# A nanobody against a Cognatishimia NUDIX hydrolase

The target was a NUDIX hydrolase from an unclassified Cognatishimia, possibly a single domain of the protein.

Target sequence: MSVGPTPGAIAMLLHAGQFLLVKRGKDPGRGLWGFPGGHVEPGETATQAALRELTEETGVHAKALGVLTELTVKLHDSDGRVTHNYRIKAIACVYQSGTPVAADDAAAAEWVRSEDLLHGTRPLHPDVIAVARLRLEQDWG

Starting nanobody, numbered sequentially along the chain: EVQLVESGGGVVQPGGSLRLSCVASRISIRDSAMAWYRQTPGNQRDWLATIGVLGGTNYADSVKGRFTVSRDNAKNTVYLQMNSLRPEDTALYYCRDEYGLYWGQGTLVTVSS

Structure prediction before any mutation:
């Protein structure tokens, strides 16, 4: 029996050549850096969830530009059973206001230059660099 | 029981190349982030490279530019191409599902003159 998909959303906020990243404060992935985000709550769209999580985790406000991509990520136990099944929409965002202050479940929040994200040694969630490249390669205006 | 089987290790001279393979059984790696680690005696396993479900890669500074991780989901296999090998690359090499709870047996790489 497979675990049904859990819908999630992340906010891909690029501003002045910098991505807004948060350090995860809880498991799974405690201590890894990635885009603000979380579960899509009942009655929410993925876009609404991404913007809500961005503000809750960082205090920053943004507008959504559209869905950049969708990921499926599954985790398995040693018997091969699916223990986690995430379906995540990545939402391209544009900055409106606020200075990042880590809040809610985030341990830290920082603007990170795209070059440092792509080529640095910051411990990142898987595919963070791939999603960042997609954001940079597409003309979102 | 899930198995990750590493192969392709061996003895090589400094400056040489090796291609490691990791074949998974009883899971599909298609929707999993996969990683390579290495370990020398008496030390913790060191992360080397990760390849995500979108094919995005991330490397430790010690191997960036010399090692390349890739995946072939149809063969349920992850690869590590190792170029410009150095004596300090001598280690037991492991693959894993990045957030998984299990390790393979590893494949030994020895770089010696």
């Amino acid at each position: 029996m497979s675990v049904g998909p859990t819908p999630g959303a992340i906010a891909m906020l690029l501003h002045a050549g910098q991505f807004l990243l948060v350090k995860r404060g809880k498991d799974p992935g405690r201590g890894l850096w990635g885009f603000p985000g979380g579960h899509v709550e009942p009655g929410e769209t993925a876009t609404q969830a991404a913007l809500r999580e961005l503000t809750e985790e960082t205090g920053v406000h943004a507008k959504a530009l559209g869905v950049l991509t969708e990921l499926t990520v599954k985790l398995h136990d040693s018997d091969g059973r699916v223990t986690h099944n995430y379906r995540i929409k990545a939402i391209a965002c544009v900055y409106q206001s606020g200075t990042p202050v880590a809040a809610d479940d985030a341990a830290a929040a920082e603007w990170v230059r795209s070059e440092d994200l792509l080529h640095g040694t910051r411990p990142l969630h898987p595919d963070v660099i791939a999603v960042a490249r997609l954001r940079l390669e597409q003309d979102w205006g | 029981e899930v198995q990750l089987v590493e192969s392709g290790g061996g003895v090589v001279q400094p400056g040489g190349s090796l291609r490691l393979s990791c074949v998974a059984s009883r899971i599909s790696i298609r929707d999993s982030a996969m990683a390579w680690y290495r370990q020398t005696p008496g030390n913790q396993r060191d992360w080397l490279a990760t390849i995500g479900v979108l094919g995005g890669t991330n490397y430790a500074d010690s191997v960036k530019g010399r090692f390349t991780v890739s995946r072939d989901n149809a063969k349920n296999t992850v690869y590590l191409q190792m170029n410009s090998l150095r004596p300090e690359d001598t280690a037991l090499y492991y693959c894993r599902d990045e957030y998984g709870l299990y390790w393979g047996q590893g494949t030994l790489v020895t770089v010696s003159s």

All structures and binding effects described here were computed, and none was measured.

## CDR2 near the target's Leu71

The first mutant carried Leu54Phe in CDR2. In the starting design, which served as the initial template, Leu54 lay against the target's Leu71 and Asp127, and its backbone hydrogen-bonded to Asp127. Predicted binding was weaker. The mutant could not be placed reliably on the target, perhaps because a flat, rigid ring fitted poorly where the branched leucine had been.

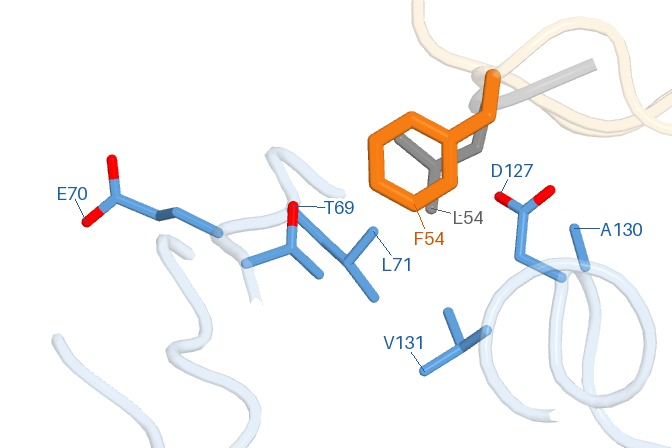
Leu54Phe near the target's Leu71, Asp127 and Ala130, with the old side chain in gray, the new one in orange and target residues in blue. Each close-up shows one of several predicted models, with close polar atoms joined by dashes; only those that persist from model to model count as bonds in the text.

Leu54Thr put a smaller, polar side chain in place of the same contact with the target's Leu71 and Asp127. This mutant also had weaker predicted binding, and its binding mode was uncertain. Threonine probably offered too little nonpolar surface to replace leucine.

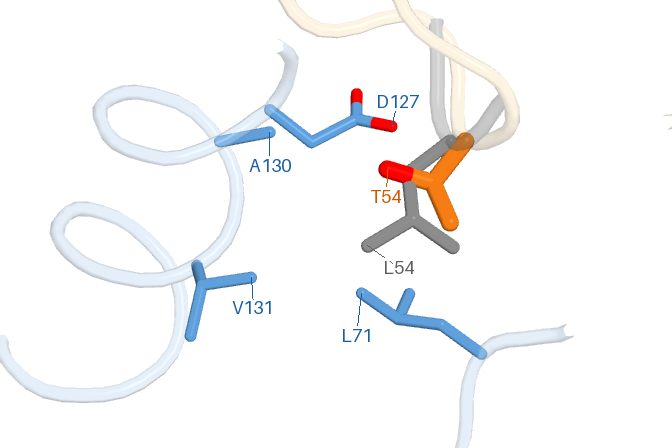
Leu54Thr, laid onto the template's pose, near the target's Leu71, Asp127, Ala130 and Val131.

Leu54Trp brought the largest side chain to this spot beside the target's Leu71. Predicted binding weakened again, and no dependable arrangement emerged. With both larger and smaller replacements faring worse, the site appeared to select for leucine's size and shape, and Leu54 stayed.

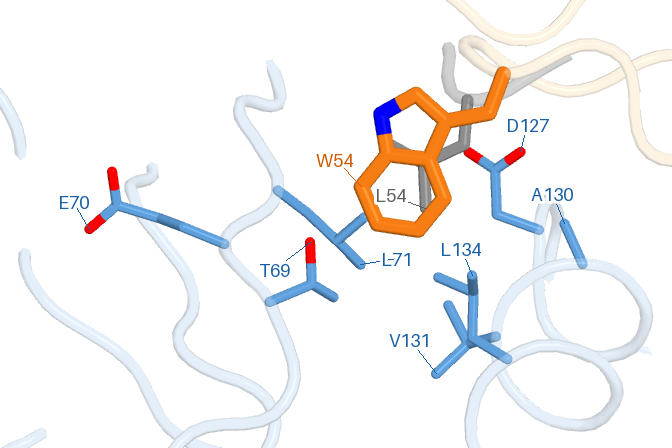
Leu54Trp near the target's Leu71, Asp127, Ala130, Val131 and Leu134.

## CDR1 and the base of CDR3

Ile27Glu introduced a negative charge into CDR1, where the isoleucine rested against the target's His76 and Gly80. The result was weaker predicted binding, and the template was kept. The complex was too uncertain to show new contacts, but a carboxylate is costly to remove from water and may have been a poor substitute for a nonpolar contact.

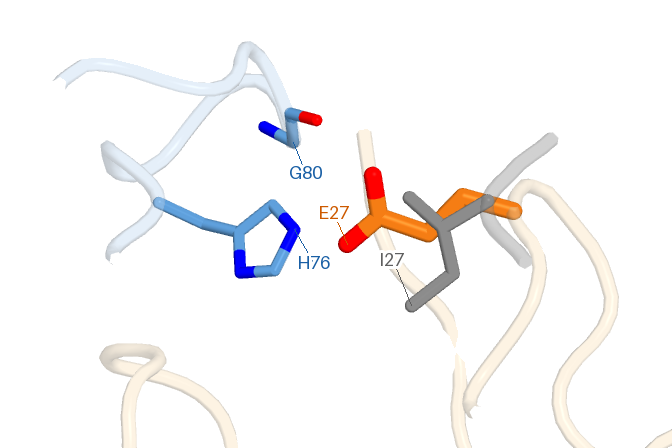
Ile27Glu beside the target's His76 and Gly80.

Glu98Pro changed a CDR3 residue that had no consistent contact with the target. Predicted binding became stronger, and this mutant became the template. The proline only grazed the target's Pro126, which seemed too little to explain the gain. It may have stiffened the loop next to the binder's Tyr99, or removing the charge may have helped.

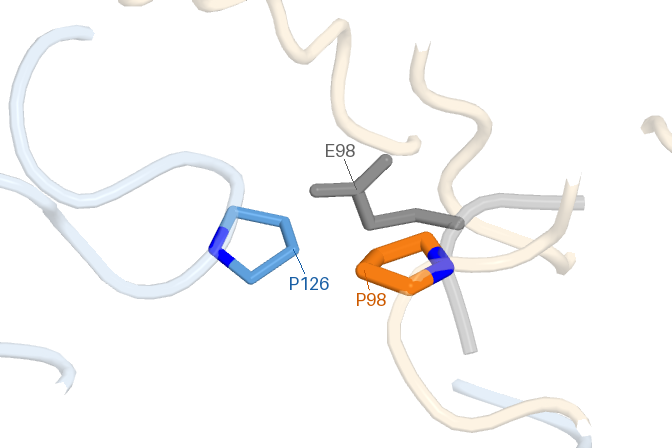
Glu98Pro near the target's Pro126.

Ser32Tyr enlarged a CDR1 residue whose hydroxyl had hydrogen-bonded to the backbone of the target's Lys74. The mutant was predicted to bind more strongly, and the edit was carried forward. Tyr32 lay along the target's strand at Lys74, Leu75 and His76, and the binder's Val2 gained contact with His76. The broad ring apparently more than repaid the loss of the serine's bond, of a backbone hydrogen bond between the binder's Asp31 and Lys74, and of a contact between the binder's Val53 and the target's Leu71.

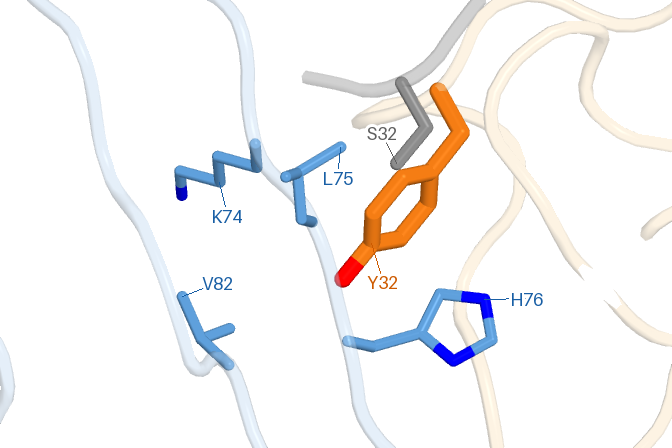
Ser32Tyr with the target's Lys74, Leu75, His76 and Val82.

## CDR2 around the target's Asp127

The next mutant combined Val53Thr and Gly56Ser. Both original CDR2 residues hydrogen-bonded to the target's Asp127 through their backbones. Predicted binding was much stronger, and both edits entered the template. The backbone bonds remained, and each new hydroxyl added its own bond to Asp127. Ser56 also met the target's Ala130, while the binder's framework Trp47 gained contact with the target's Arg122. A carboxylate can accept hydrogen bonds from several directions, so surrounding it with small donors was a plausible source of the gain, although neither edit was tested alone.

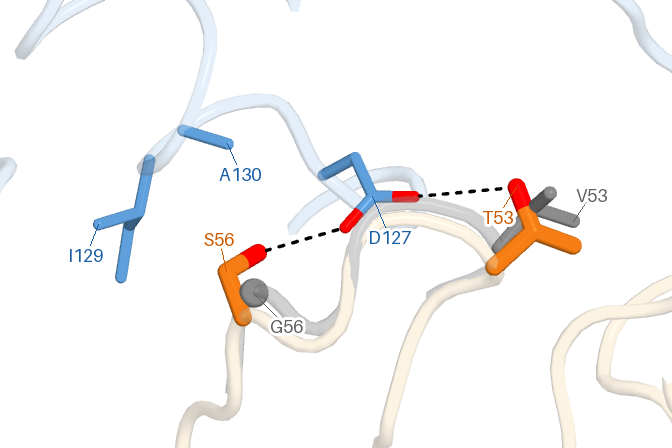
Val53Thr and Gly56Ser with the target's Asp127, Ile129 and Ala130.

Gly55Ser added another hydroxyl to the same loop, at a residue that only brushed the target's Asp127. Predicted binding was essentially unchanged, and the edit was not kept. The serine remained just as marginal, and the binder's Asp31 lost its contact and salt bridge with the target's Lys74. A hydroxyl in this loop seemed useful only where it could reach a partner.

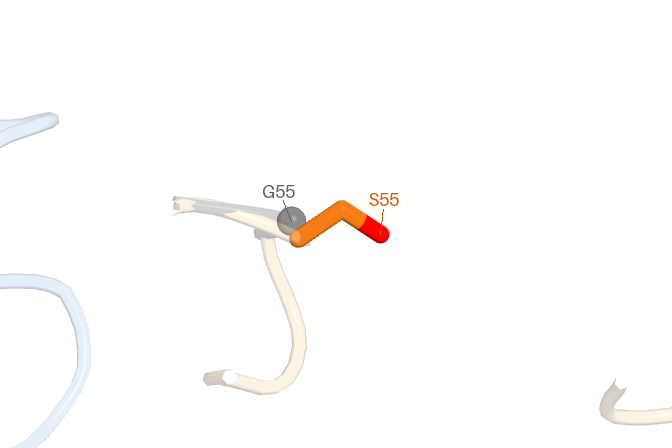
Gly55Ser, with no target residue close enough to be drawn.

## CDR3 and the far end of CDR2

Tyr99Asn shortened a CDR3 side chain that nestled among the target's Pro28, Gly29, Val73, Leu75, His125 and Pro126 and hydrogen-bonded to His125. Predicted binding became much weaker, with no reliable placement of the nanobody. Asparagine can form hydrogen bonds, but it presumably lacked the reach and the ring surface to fill this largely nonpolar site.

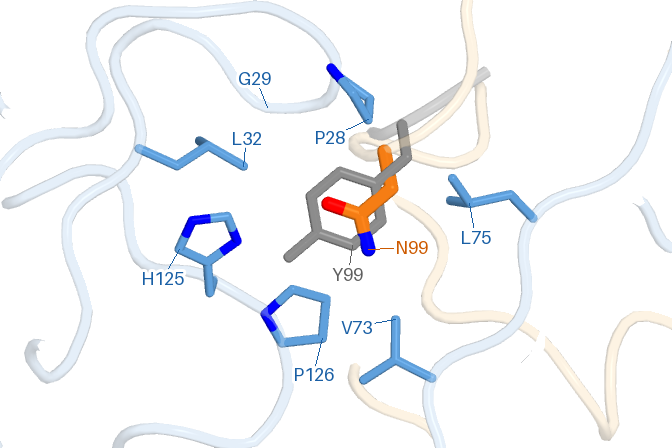
Tyr99Asn among the target's Pro28, Gly29, Val73, Leu75, His125 and Pro126.

Asn58Leu in CDR2 was paired with Tyr102Arg in CDR3. Asn58 had hydrogen-bonded to the backbone of the target's Arg122 and touched Leu124, while Tyr102 leaned on the target's Ser78. The pair gave much weaker predicted binding and was dropped. The modelled complex was unreliable. Leucine could not have made the asparagine's hydrogen bond, but this mutant alone could not apportion the loss.

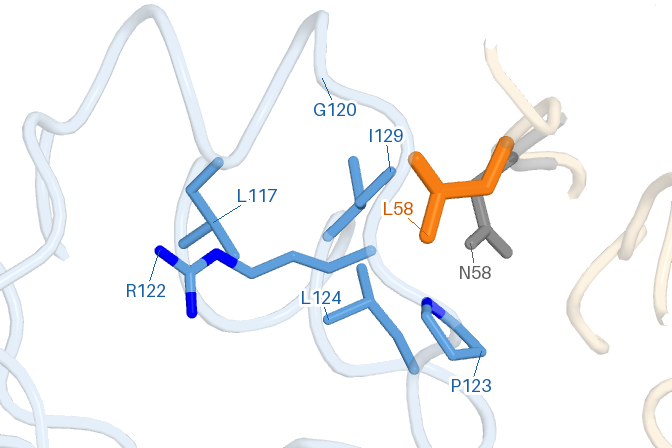
Asn58Leu near the target's Gly120, Arg122, Pro123 and Leu124.

Another mutant joined Thr57Ile, at a CDR2 residue that skimmed the target's Ile129, with Tyr99Ser, which removed the ring lying by the target's Leu75, His125 and Pro126. Here too predicted binding was much weaker, and no convincing complex formed. Given the result with asparagine at 99, losing the ring was a likely cause, though the effect of Thr57Ile remained unknown.

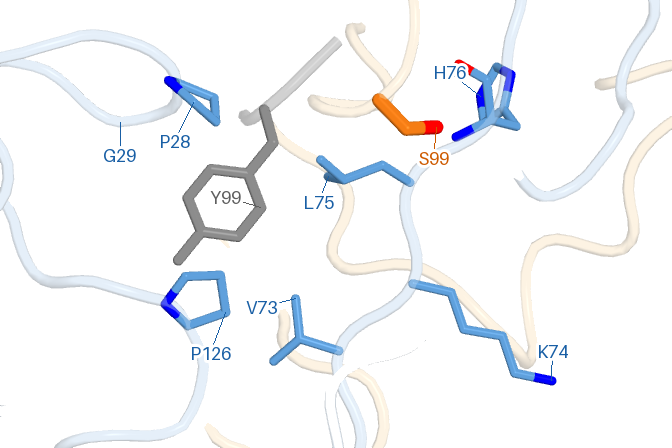
Tyr99Ser, laid onto the template's pose, near the target's Pro28, Val73, Leu75 and Pro126.

## The loops around the target's His76, Ser78 and Gly120 to Asp127

Ile27Arg and Tyr32Ala altered CDR1 together. Ile27 had touched the target's His76 and Gly80, and Tyr32 had covered its strand from Lys74 to His76. The mutant was predicted to bind much more weakly, so the template stood. Arg27 touched His76 and hydrogen-bonded to it, but Ala32 made no lasting contact. The binder's Val2 also lost His76, and its Tyr99 lost the target's Val73. The new bond apparently could not offset the lost packing, although the two edits were not separated.

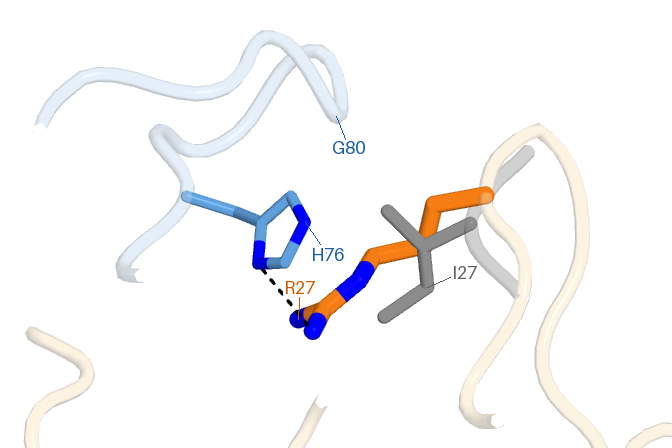
Ile27Arg beside the target's His76 and Gly80.

Tyr59Glu and Tyr99Asp each exchanged a ring for an acid. Tyr59 in CDR2 had only light contact with the target's Gly120 and Thr121, whereas Tyr99 filled the site by the target's His125 and Pro126. Much weaker predicted binding followed, and the nanobody's position became uncertain. Every mutant lacking Tyr99 had fared poorly, consistent with a need for its ring, but Tyr59Glu may have contributed.

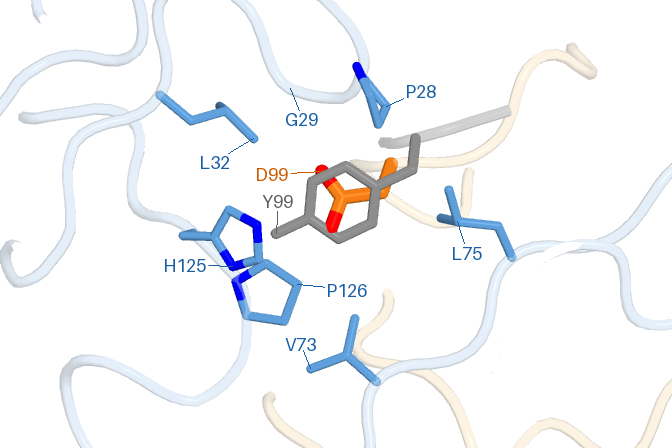
Tyr99Asp among the target's Pro28, Gly29, Val73, Leu75, His125 and Pro126.

Tyr102Arg was then made alone, replacing the ring that leaned on the target's Ser78. Predicted binding stayed about the same, and the template kept its tyrosine. The arginine found no steady partner, even with the target's Asp77 nearby, and the salt bridge from the binder's Asp31 to the target's Lys74 disappeared. Neither lost contact seemed essential. This result also pointed to Asn58Leu as the main liability in the earlier pair.

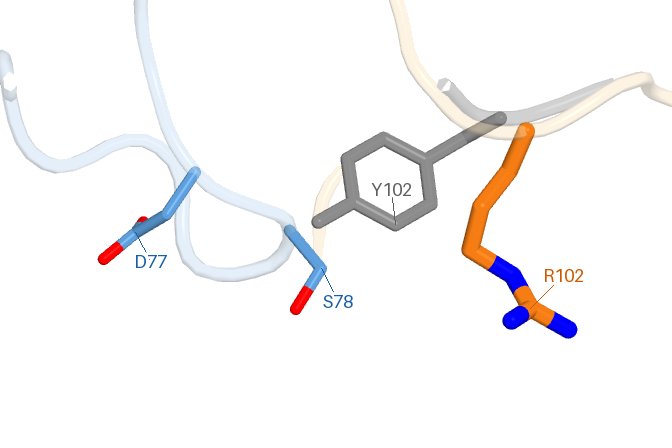
Tyr102Arg near the target's Asp77 and Ser78.

Ile27Ser shrank the CDR1 residue at the target's His76 and Gly80, while Gly52His, in the same mutant, added a ring where CDR2 passed lightly over the target's Pro126 and Asp127. Together they made predicted binding much weaker, and neither was retained. No trustworthy structure resulted. Serine may have given up nonpolar contact, histidine may have crowded the loop around Asp127, or both.

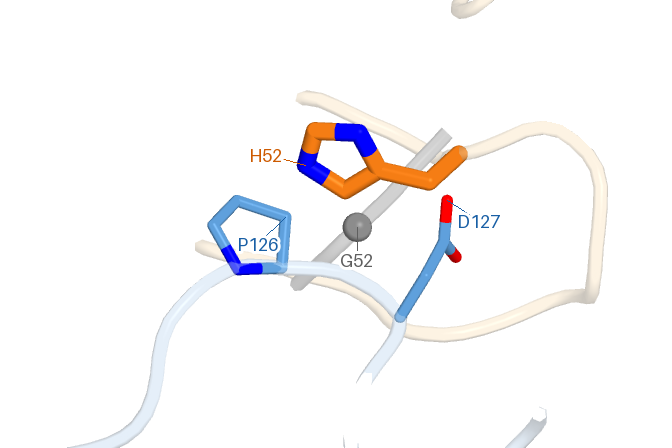
Gly52His near the target's Pro126 and Asp127.

Asn58Lys placed a long, positively charged side chain where the asparagine bonded to the backbone of the target's Arg122 and touched Leu124. Predicted binding was much weaker, and the edit was set aside. The mutant had no well-defined binding mode. Since neither lysine nor, apparently, leucine served here, the site probably called for a short amide able to meet the target's backbone.

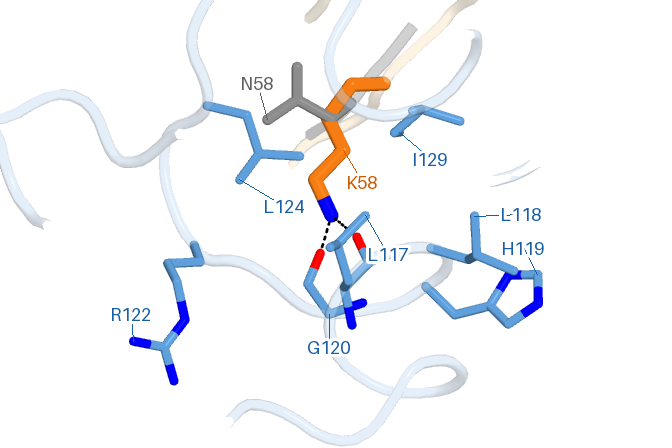
Asn58Lys near the target's His119, Gly120, Arg122 and Leu124.

Ile27Asn and Tyr59Asn replaced the contact with the target's His76 and Gly80 and the light touch on its Gly120 and Thr121. This combination left predicted binding much weaker. Asn59 stayed as peripheral as the tyrosine, but Asn27 lost His76 and only brushed Gly80. The binder's Val2 lost its contacts with the target's His76 and Ser78, including a backbone hydrogen bond to Ser78, while its Tyr99 gained the target's Leu32. The losses clustered near position 27, suggesting that isoleucine had helped seat the nanobody's N-terminus, though Tyr59Asn could not be cleared.

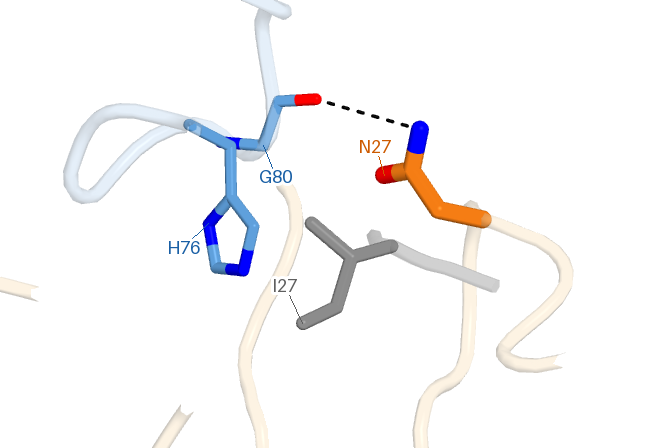
Ile27Asn beside the target's His76 and Gly80.

## The interface as a whole

The best design carried Ser32Tyr, Val53Thr, Gly56Ser and Glu98Pro. Its predicted binding was much stronger than that of the starting nanobody, and its interface was modelled with confidence.

Final sequence: EVQLVESGGGVVQPGGSLRLSCVASRISIRDYAMAWYRQTPGNQRDWLATIGTLGSTNYADSVKGRFTVSRDNAKNTVYLQMNSLRPEDTALYYCRDPYGLYWGQGTLVTVSS

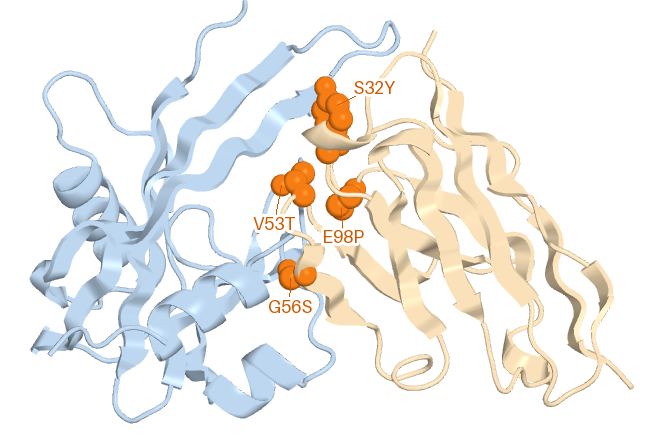
The final complex, with the target in pale blue, the binder in pale orange and the side chains that differ from the start as orange spheres.

The predictions favored a binder with Tyr99 filling the site around the target's Leu75, His125 and Pro126, and with proline before it at 98. Along the target's Lys74 to His76 strand they favored an aromatic ring at binder position 32, with nonpolar isoleucine at 27 covering His76 and Gly80. Around the target's Asp127 they favored small hydroxyl side chains at 53 and 56, taken as a pair, with leucine at 54. Asparagine at 58 supplied a short link to the backbone of the target's Arg122.

The computed results argued against small polar replacements for the binder's Tyr99, aromatic rings or threonine at 54, and lysine or probably leucine at 58. Glutamate at 27 was disfavored, as were the other polar or charged residues there and histidine at 52, though these were seen only in combination with another edit. Serine at 55 and arginine at 102 made little difference. Overall, the predictions favored well-fitted rings and nonpolar side chains on the target's nonpolar surfaces, and short hydrogen-bond donors where a partner lay within reach.